Nanobody variants against a PrcB family protein

A loop tyrosine, flanked by a strand and a lysine-bearing stretch of its own loop, is the landmark of this site on a protease complex subunit PrcB family protein from Eubacteriales. The binders are a ranked series of nanobody variants, each compared with the best so far, the baseline. All structures and binding effects here are predicted, not measured.

Target sequence: MVKENKEKTGDIEYTVVKEEELPKELQKQIEQKKEDPMKISYGDQGMLYIVRGYGEKDTEGYQAEVRELYETKNAIYIRTYLKGPESEEEAKEKKTCPYVAVKMPYSAKKIRFDE

Starting nanobody: QLQLVESGGGLVQPGGSLRLSCEASGSTFSTYAMAWYRQAPGKQRELVAWIFSGDYTYYADSVKGRFTISRDNAKNTVYLQMNSLRPEDTAIYYCAAHLHWGTDFTEHWGKGTPVTVSS

This is the structural model for those sequences.
Amino acid sequence: MVKENKEKTGDIEYTVVKEEELPKELQKQIEQKKEDPMKISYGDQGMLYIVRGYGEKDTEGYQAEVRELYETKNAIYIRTYLKGPESEEEAKEKKTCPYVAVKMPYSAKKIRFDE
Amino acid sequence: QLQLVESGGGLVQPGGSLRLSCEASGSTFSTYAMAWYRQAPGKQRELVAWIFSGDYTYYADSVKGRFTISRDNAKNTVYLQMNSLRPEDTAIYYCAAHLHWGTDFTEHWGKGTPVTVSS
């Protein structure tokens, strides 16, 4: 088993992107996959989009957030977390599919999703 | 599967030029980001340049202004024009294709073409 070198080689400038601002093909992929946990990426016009979804939840109030996004020589590392509802009022019963999407300059590196 | 075949390597004097070509087989060439990497003896493989489309390119600092990456989607070919070559450019040059699509990161590599820059 070969361990991957995780030494950070640079910061990544990224933006959290709203669904309506994502490329249409990526929006279609998210819609098709969002009911299950998902870890997807999509290259478009010199940008790389990274999406982490947590599958279907029984309530409102979940928010997916990026905790880390950095690169090494061989890969891009992203760590996200799912913040649950902060009150009973936010946790109204309704099926939802929380996810977060980011965009960054294109990179020809694979993406590792840490948790 | 996308298959990649490099050509155009060889021996050249310092200050000279070479043009590398990489021909891809497969019906989805235009969806890939195409890249050139190089590996000198005893060194790690390093990215030289990539091209997503005509306006979206990247060059390593060590080759900026001397190397030009381009692609011809009709011929399924990516090129690396190497000018003002230096002995430190000596390496095996690899063509690569990368695709981010859904849950997949797809990576294809050629076998490499050697370039030697020497007097």
């Amino acid at each position: 088993m070969v361990k991957e070198n995780k030494e950070k080689t640079g910061d990544i400038e990224y933006t959290v992107v709203k669904e309506e601002e994502l490329p249409k093909e990526l929006q279609k992929q998210i819609e098709q996959k969002k009911e299950d946990p998902m870890k997807i990426s999509y290259g478009d016009q010199g940008m790389l989009y990274i999406v982490r979804g947590y599958g279907e939840k029984d309530t409102e109030g979940y928010q997916a957030e990026v905790r880390e996004l950095y690169e090494t020589k061989n890969a891009i590392y992203i760590r996200t977390y799912l913040k649950g509802p902060e009150s009973e009022e936010e946790a109204k019963e309704k099926k939802t599919c929380p996810y977060v999407a980011v965009k960054m300059p294109y990179s020809a590196k694979k993406i590792r999703f840490d948790e | 599967q996308l298959q990649l075949v490099e050509s155009g390597g060889g021996l050249v004097q310092p200050g000279g030029s070479l043009r590398l070509s990489c021909e891809a087989s497969g019906s989805t060439f235009s969806t890939y980001a195409m890249a050139w990497y190089r590996q000198a003896p005893g060194k790690q493989r390093e990215l030289v340049a990539w091209i997503f489309s005509g306006d979206y390119t990247y060059y390593a600092d060590s080759v900026k202004g001397r190397f030009t990456i381009s692609r011809d989607n009709a011929k399924n070919t990516v090129y690396l024009q190497m000018n003002s070559l230096r002995p430190e450019d000596t390496a095996i040059y690899y063509c690569a294709a990368h695709l981010h699509w859904g849950t997949d990161f797809t990576e294809h590599w050629g076998k490499g073409t050697p370039v030697t820059v020497s007097s």

Numbering is sequential along each chain and follows no antibody scheme. The tyrosine is the target's Tyr106, initially met by the binder's Ala33 in CDR1, Trp50 and Phe52 in CDR2, and His100 in CDR3. CDR3 also runs beside the target strand spanning Lys39 to Asp44.

Trial 1. The edit p.His100Ser removes a ring that lies against the target's Ser41, Tyr42, Leu48, Tyr106 and Ile111 and hydrogen-bonds to Ser41 and the backbone of Ser107 and Lys109. The variant shows greatly reduced predicted binding. It has no reliable modelled pose, and serine is probably too small to bridge strand and loop.

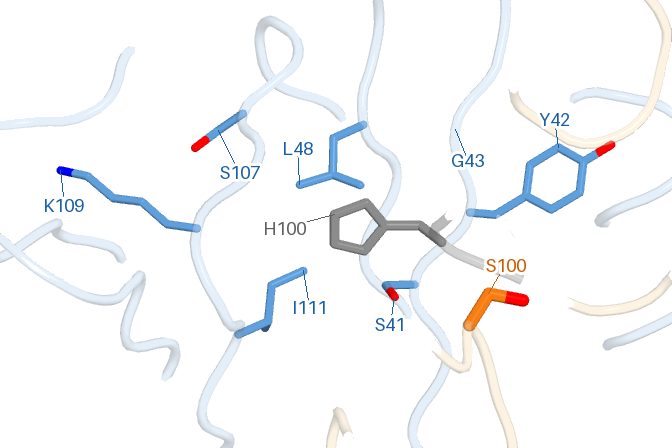
The p.His100Ser site, with the old side chain gray, the new one orange, and target residues including Ser41, Tyr42 and Leu48 blue. These views use one predicted model apiece and draw its polar contacts as dashes; the text counts only contacts that most of the models share.

Trial 2. With p.Gly102Ile, a branched side chain appears where the binder's backbone hydrogen-bonds to the target's Gln29 and Ser41. The nanobody is expected to bind far worse. No dependable placement emerges, but such a close backbone approach plausibly leaves little room for a side chain.

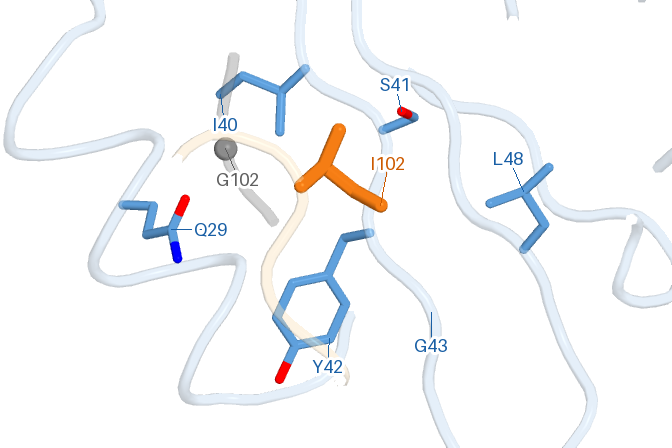
The p.Gly102Ile site with target Gln29, Ile40, Ser41 and Tyr42.

Trial 3. The edit p.His98Met replaces a CDR3 ring resting on the target's Ala108. The computed effect is about neutral, and histidine stays. Methionine still meets Ala108, while the binder's Trp50 gains contact with that residue and Phe105 loses it, so the rearrangements may cancel.

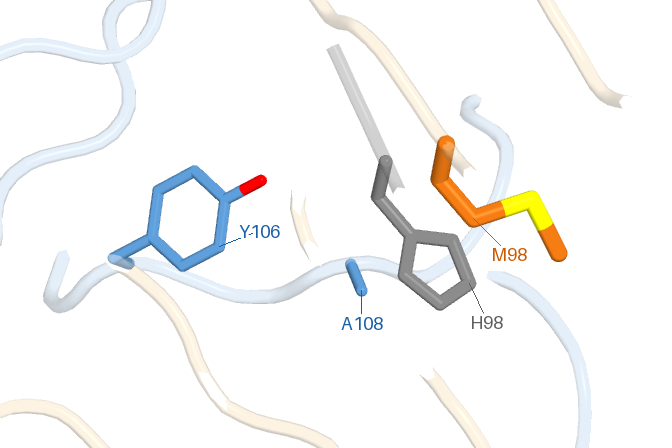
The p.His98Met site with target Tyr106 and Ala108.

Trial 4. In p.Thr103Glu, the outgoing threonine only grazes the target's Lys39 and Ile40. Predicted affinity turns out higher, and Glu103 joins the baseline. Glutamate lies against Lys39, and the binder's Trp101 now reaches target Gln29. A longer, negatively charged side chain likely suits the neighbouring lysine, although no salt bridge is evident.

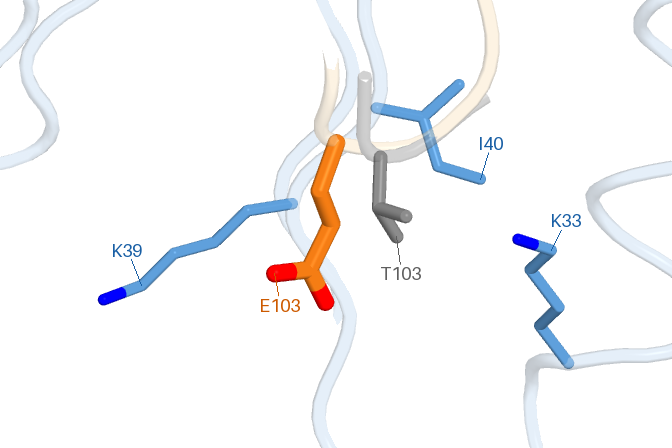
The p.Thr103Glu site with target Lys33, Lys39 and Ile40.

Trial 5. The edit p.Phe105Thr removes a CDR3 ring lying across the target's Ala108, Lys109 and Lys110. The variant shows reduced modelled binding and is set aside. Threonine merely brushes target Ser41 and Lys110, and the binder's Trp101 loses Gln29. Lysines have long hydrocarbon stems, which a broad ring probably covers better than a short polar group.

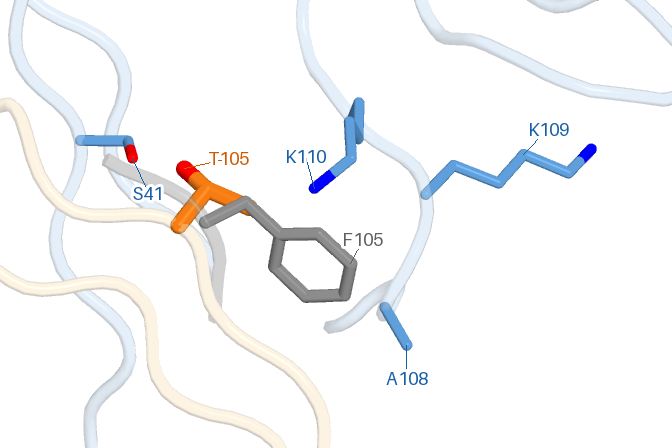
The p.Phe105Thr site with target Ala108, Lys109 and Lys110.

Trial 6. With p.His100Trp, a larger ring replaces the histidine nestled among the target's Ser41, Tyr42, Leu48 and Tyr106. The nanobody is predicted to bind much worse, so His100 remains. The complex cannot be modelled with confidence. Since serine also fares badly, this pocket appears to select for histidine's size and polarity.

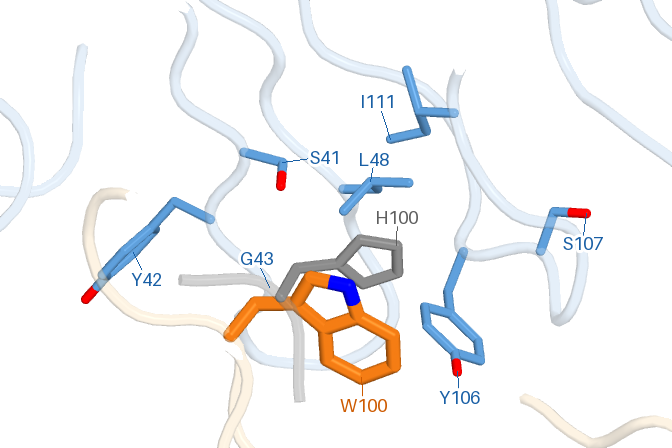
The p.His100Trp site with target Ser41, Tyr42, Leu48 and Tyr106.

Trial 7. The edit p.His98Phe exchanges the polar ring on the target's Ala108 for a nonpolar one. The prediction is favorable, and Phe98 enters the baseline. It keeps the Ala108 contact, while the binder's His100 gains a hydrogen bond to target Tyr106. A rigid hydrophobic face may cover alanine's methyl group better than histidine or flexible methionine does.

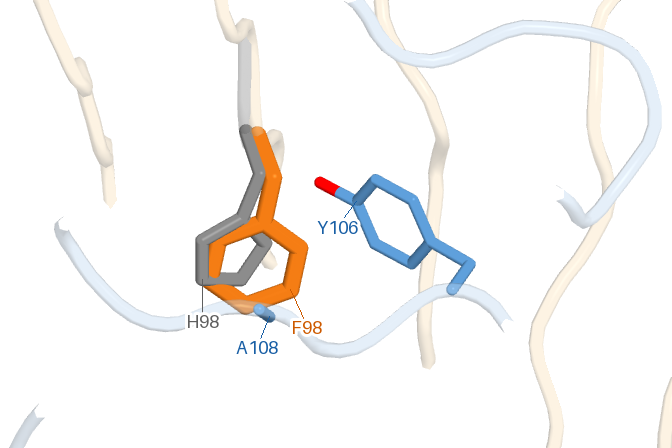
The p.His98Phe site with target Tyr106 and Ala108.

Trial 8. The edit p.Gly102Ile recurs on the current baseline, where glycine's backbone still hydrogen-bonds to the target's Gln29 and Ser41. Computed affinity comes out far lower, and glycine stays. Isoleucine touches target Gln29, Lys33, Ile40 and Tyr42 and retains the backbone pairing with Ser41, but the hydrogen bond to Gln29 disappears. Neighbouring Trp101 also loses its Gln29 and Ser41 contacts, suggesting that the bulk displaces the binder's loop.

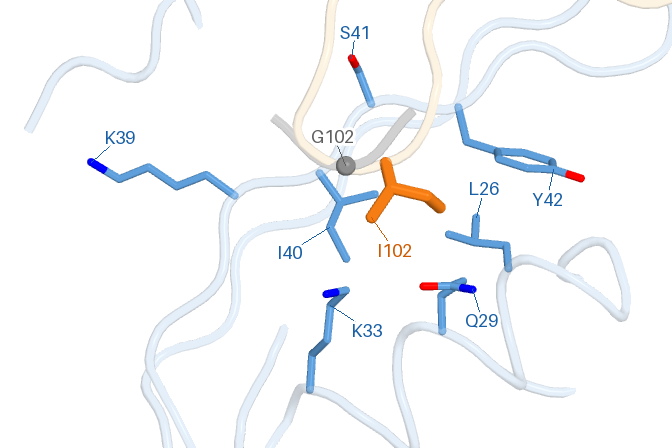
The p.Gly102Ile site with target Gln29, Lys33, Ile40, Ser41 and Tyr42.

Trial 9. In p.Gly102Pro, proline replaces that same glycine beside the target's Gln29 and Ser41. The variant shows sharply reduced predicted binding and is dropped. Proline contacts target Gln29, Ile40 and Tyr42, but the backbone hydrogen bonds vanish and the binder's Glu103 leaves Lys39. Its missing amide hydrogen and restricted backbone probably prevent pairing with the strand.

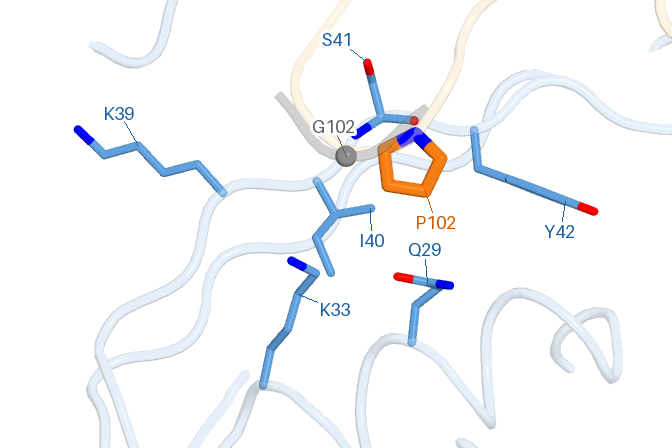
The p.Gly102Pro site with target Gln29, Ile40, Ser41 and Tyr42.

Trial 10. The edit p.Phe105Gln puts an amide in place of the ring covering the target's Ala108, Lys109 and Lys110. The nanobody is expected to bind worse, and Phe105 is retained. Glutamine instead touches target Ile111 and hydrogen-bonds to its backbone, while the binder's His100 changes hydrogen-bond partners. As with threonine, the likely cost is lost coverage of the target loop.

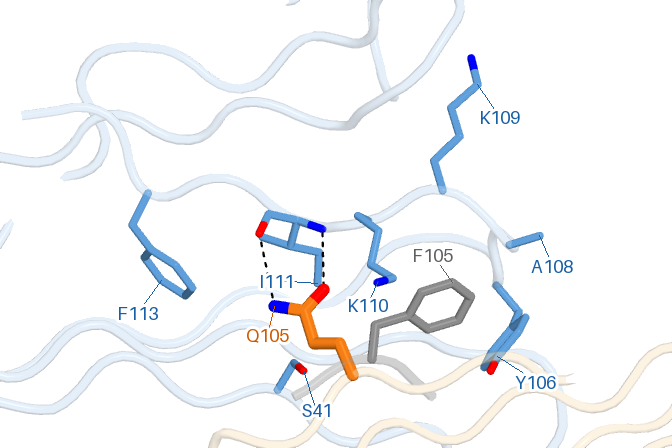
The p.Phe105Gln site with target Ala108, Lys109, Lys110 and Ile111.

Trial 11. The edit p.Trp101Asp replaces a residue that leans on the target's Gln29 and Tyr42 and pairs backbones with Ser41. The modelled effect is unfavorable, so tryptophan stays. Aspartate scarcely reaches Gln29 and Ser41, and a small charged group presumably cannot replace the indole's broad surface against Tyr42.

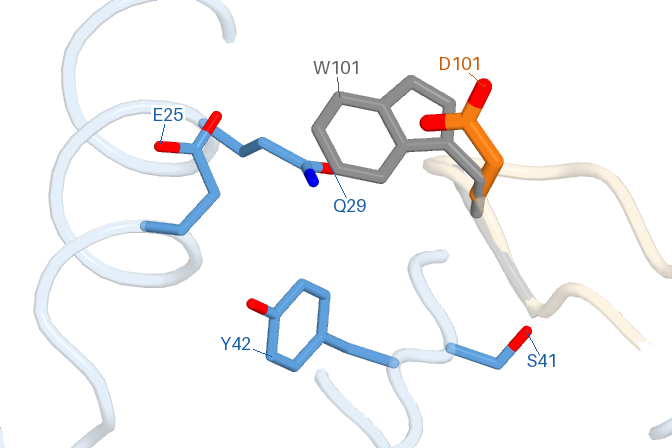
The p.Trp101Asp site with target Glu25, Gln29, Ser41 and Tyr42.

Trial 12. With p.Phe98Lys, a charged chain replaces the ring on the target's Ala108. Predicted affinity turns out much lower, and the baseline holds. Lysine touches Ala108 and hydrogen-bonds to its backbone, but the binder's Glu103 and Phe105 lose target Lys39 and Ala108, respectively. Placing positive charge on a nonpolar patch near target lysines probably costs more than the hydrogen bond returns.

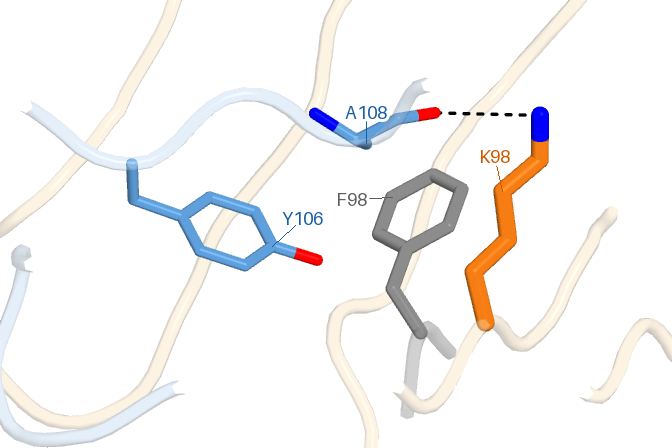
The p.Phe98Lys site with target Tyr106 and Ala108.

Trial 13. The edit p.Ala33Tyr enlarges a CDR1 residue that now only skims the target's Tyr106. The variant shows essentially unchanged computed binding and is not carried forward. Tyrosine meets target Gly43, Gly46 and Tyr106 and hydrogen-bonds to the backbone of Asp44, Gly46 and Met47. However, the binder's Phe52 loses Gly46 and Tyr106, so one ring may simply take over from another.

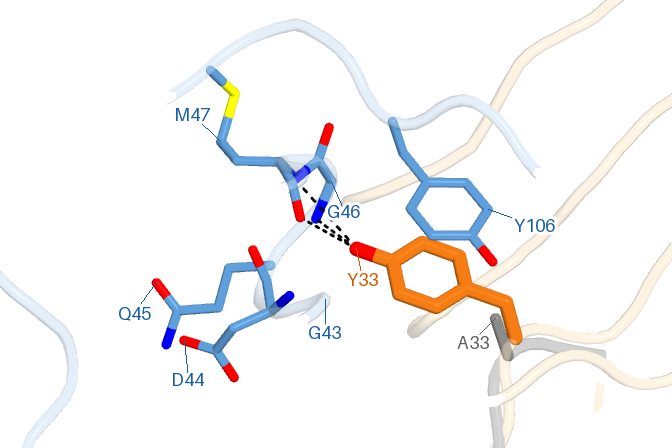
The p.Ala33Tyr site with target Gly43, Asp44, Gly46, Met47 and Tyr106.

Trial 14. The edit p.Trp50Phe shrinks the CDR2 ring resting against the target's Tyr106 and Ala108. The nanobody is predicted to bind about the same, and Trp50 remains. Phenylalanine preserves both contacts, so the smaller ring seems sufficient, although the binder's Trp101 loses its backbone bond to target Ser41.

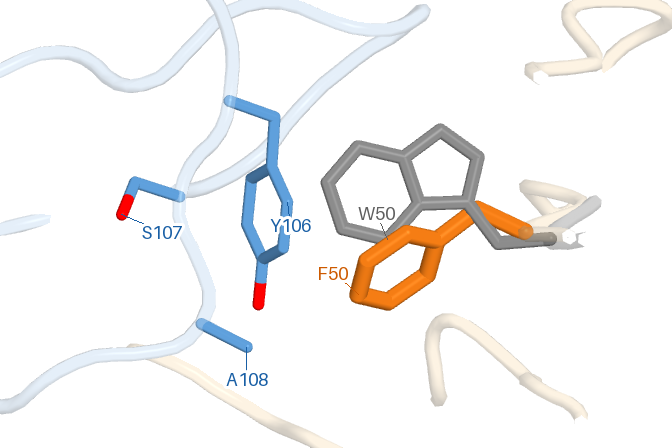
The p.Trp50Phe site with target Tyr106, Ser107 and Ala108.

Trial 15. In p.Ala33Ile, a branched hydrocarbon replaces the methyl group that hardly reaches the target's Tyr106. The computed effect is favorable, and Ile33 joins the baseline. It contacts target Gly43 and Tyr106, while the binder's Phe52 gains Asp44 and Glu103 pairs backbones with Lys39. Isoleucine likely fills a gap without displacing Phe52 as tyrosine appears to.

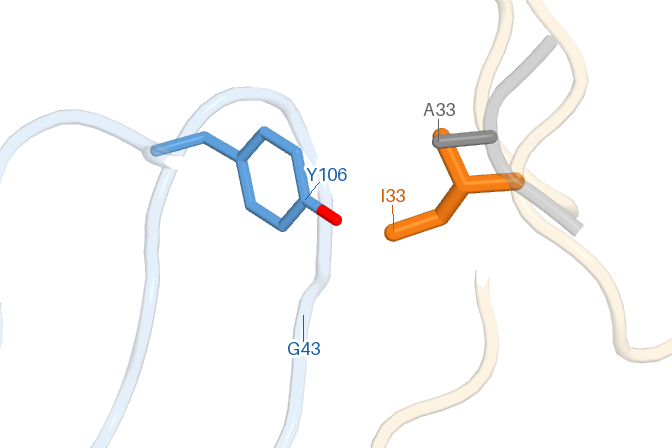
The p.Ala33Ile site with target Gly43 and Tyr106.

Trial 16. The edit p.Phe98Val trades the ring on the target's Ala108 for a smaller nonpolar group. Modelled affinity comes out lower, and Phe98 stays. Valine touches both Tyr106 and Ala108, while the binder's Ile33 loses target Gly43. Together with methionine, this suggests that shape matters here as well as hydrophobicity.

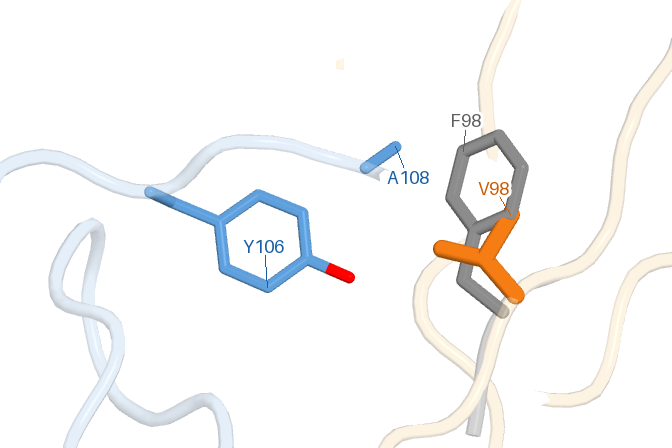
The p.Phe98Val site with target Tyr106 and Ala108.

Trial 17. The edit p.Ile33Val shortens the side chain touching the target's Gly43 and Tyr106. The variant shows little change in predicted binding, so Ile33 is kept. Valine holds Tyr106 and the binder's Phe52 picks up Gly43, which may compensate for the missing carbon.

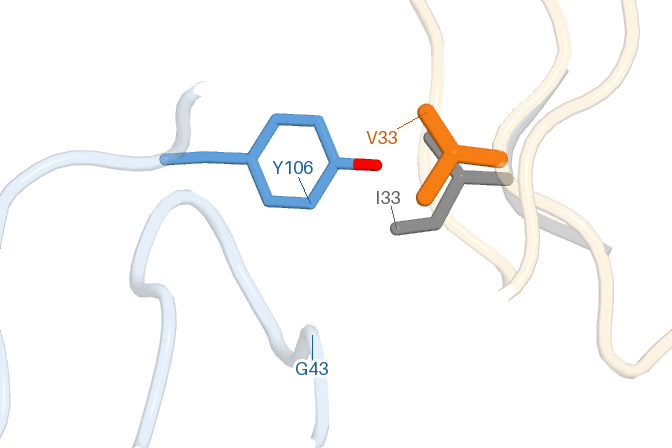
The p.Ile33Val site with target Gly43 and Tyr106.

The best design overall is p.Ala33Ile+p.His98Phe+p.Thr103Glu. It is predicted to bind far better than the start, with a confidently modelled interface.

Final nanobody: QLQLVESGGGLVQPGGSLRLSCEASGSTFSTYIMAWYRQAPGKQRELVAWIFSGDYTYYADSVKGRFTISRDNAKNTVYLQMNSLRPEDTAIYYCAAFLHWGEDFTEHWGKGTPVTVSS

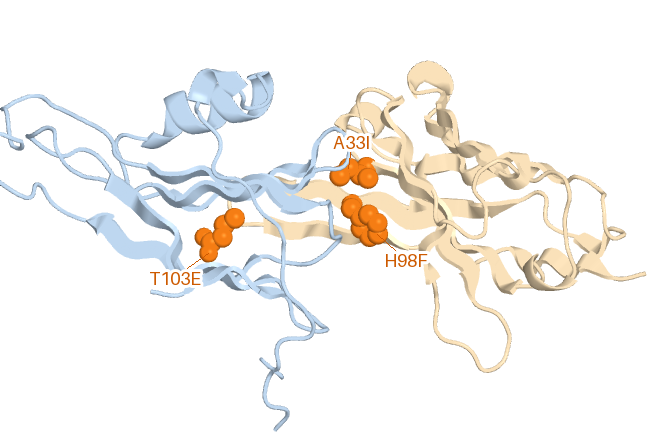
The final complex, with the target pale blue, the binder pale orange, and the side chains changed by p.Ala33Ile+p.His98Phe+p.Thr103Glu as orange spheres.

For this target, the predictions favor a CDR3 that fits closely along the Ser41 strand, with histidine at binder position 100 between strand and loop and glycine at 102 allowing backbone hydrogen bonds. Around that core they favor tryptophan at 101 against target Tyr42, glutamate at 103 beside Lys39, and phenylalanines at 98 and 105 over the Ala108 loop. Target Tyr106 is best met by isoleucine or valine at binder position 33, with either tryptophan or phenylalanine at 50. The binder's Phe52 and Tyr56 cover the target's Gln45 and Gly46, though no trial tests alternatives.

The predictions argue against resizing His100, adding bulk or proline at 102, placing lysine or a small branched residue at 98, and exchanging the rings at 101 and 105 for smaller polar groups. Extra contacts or hydrogen bonds are no assurance of better predicted binding when neighbouring residues lose theirs.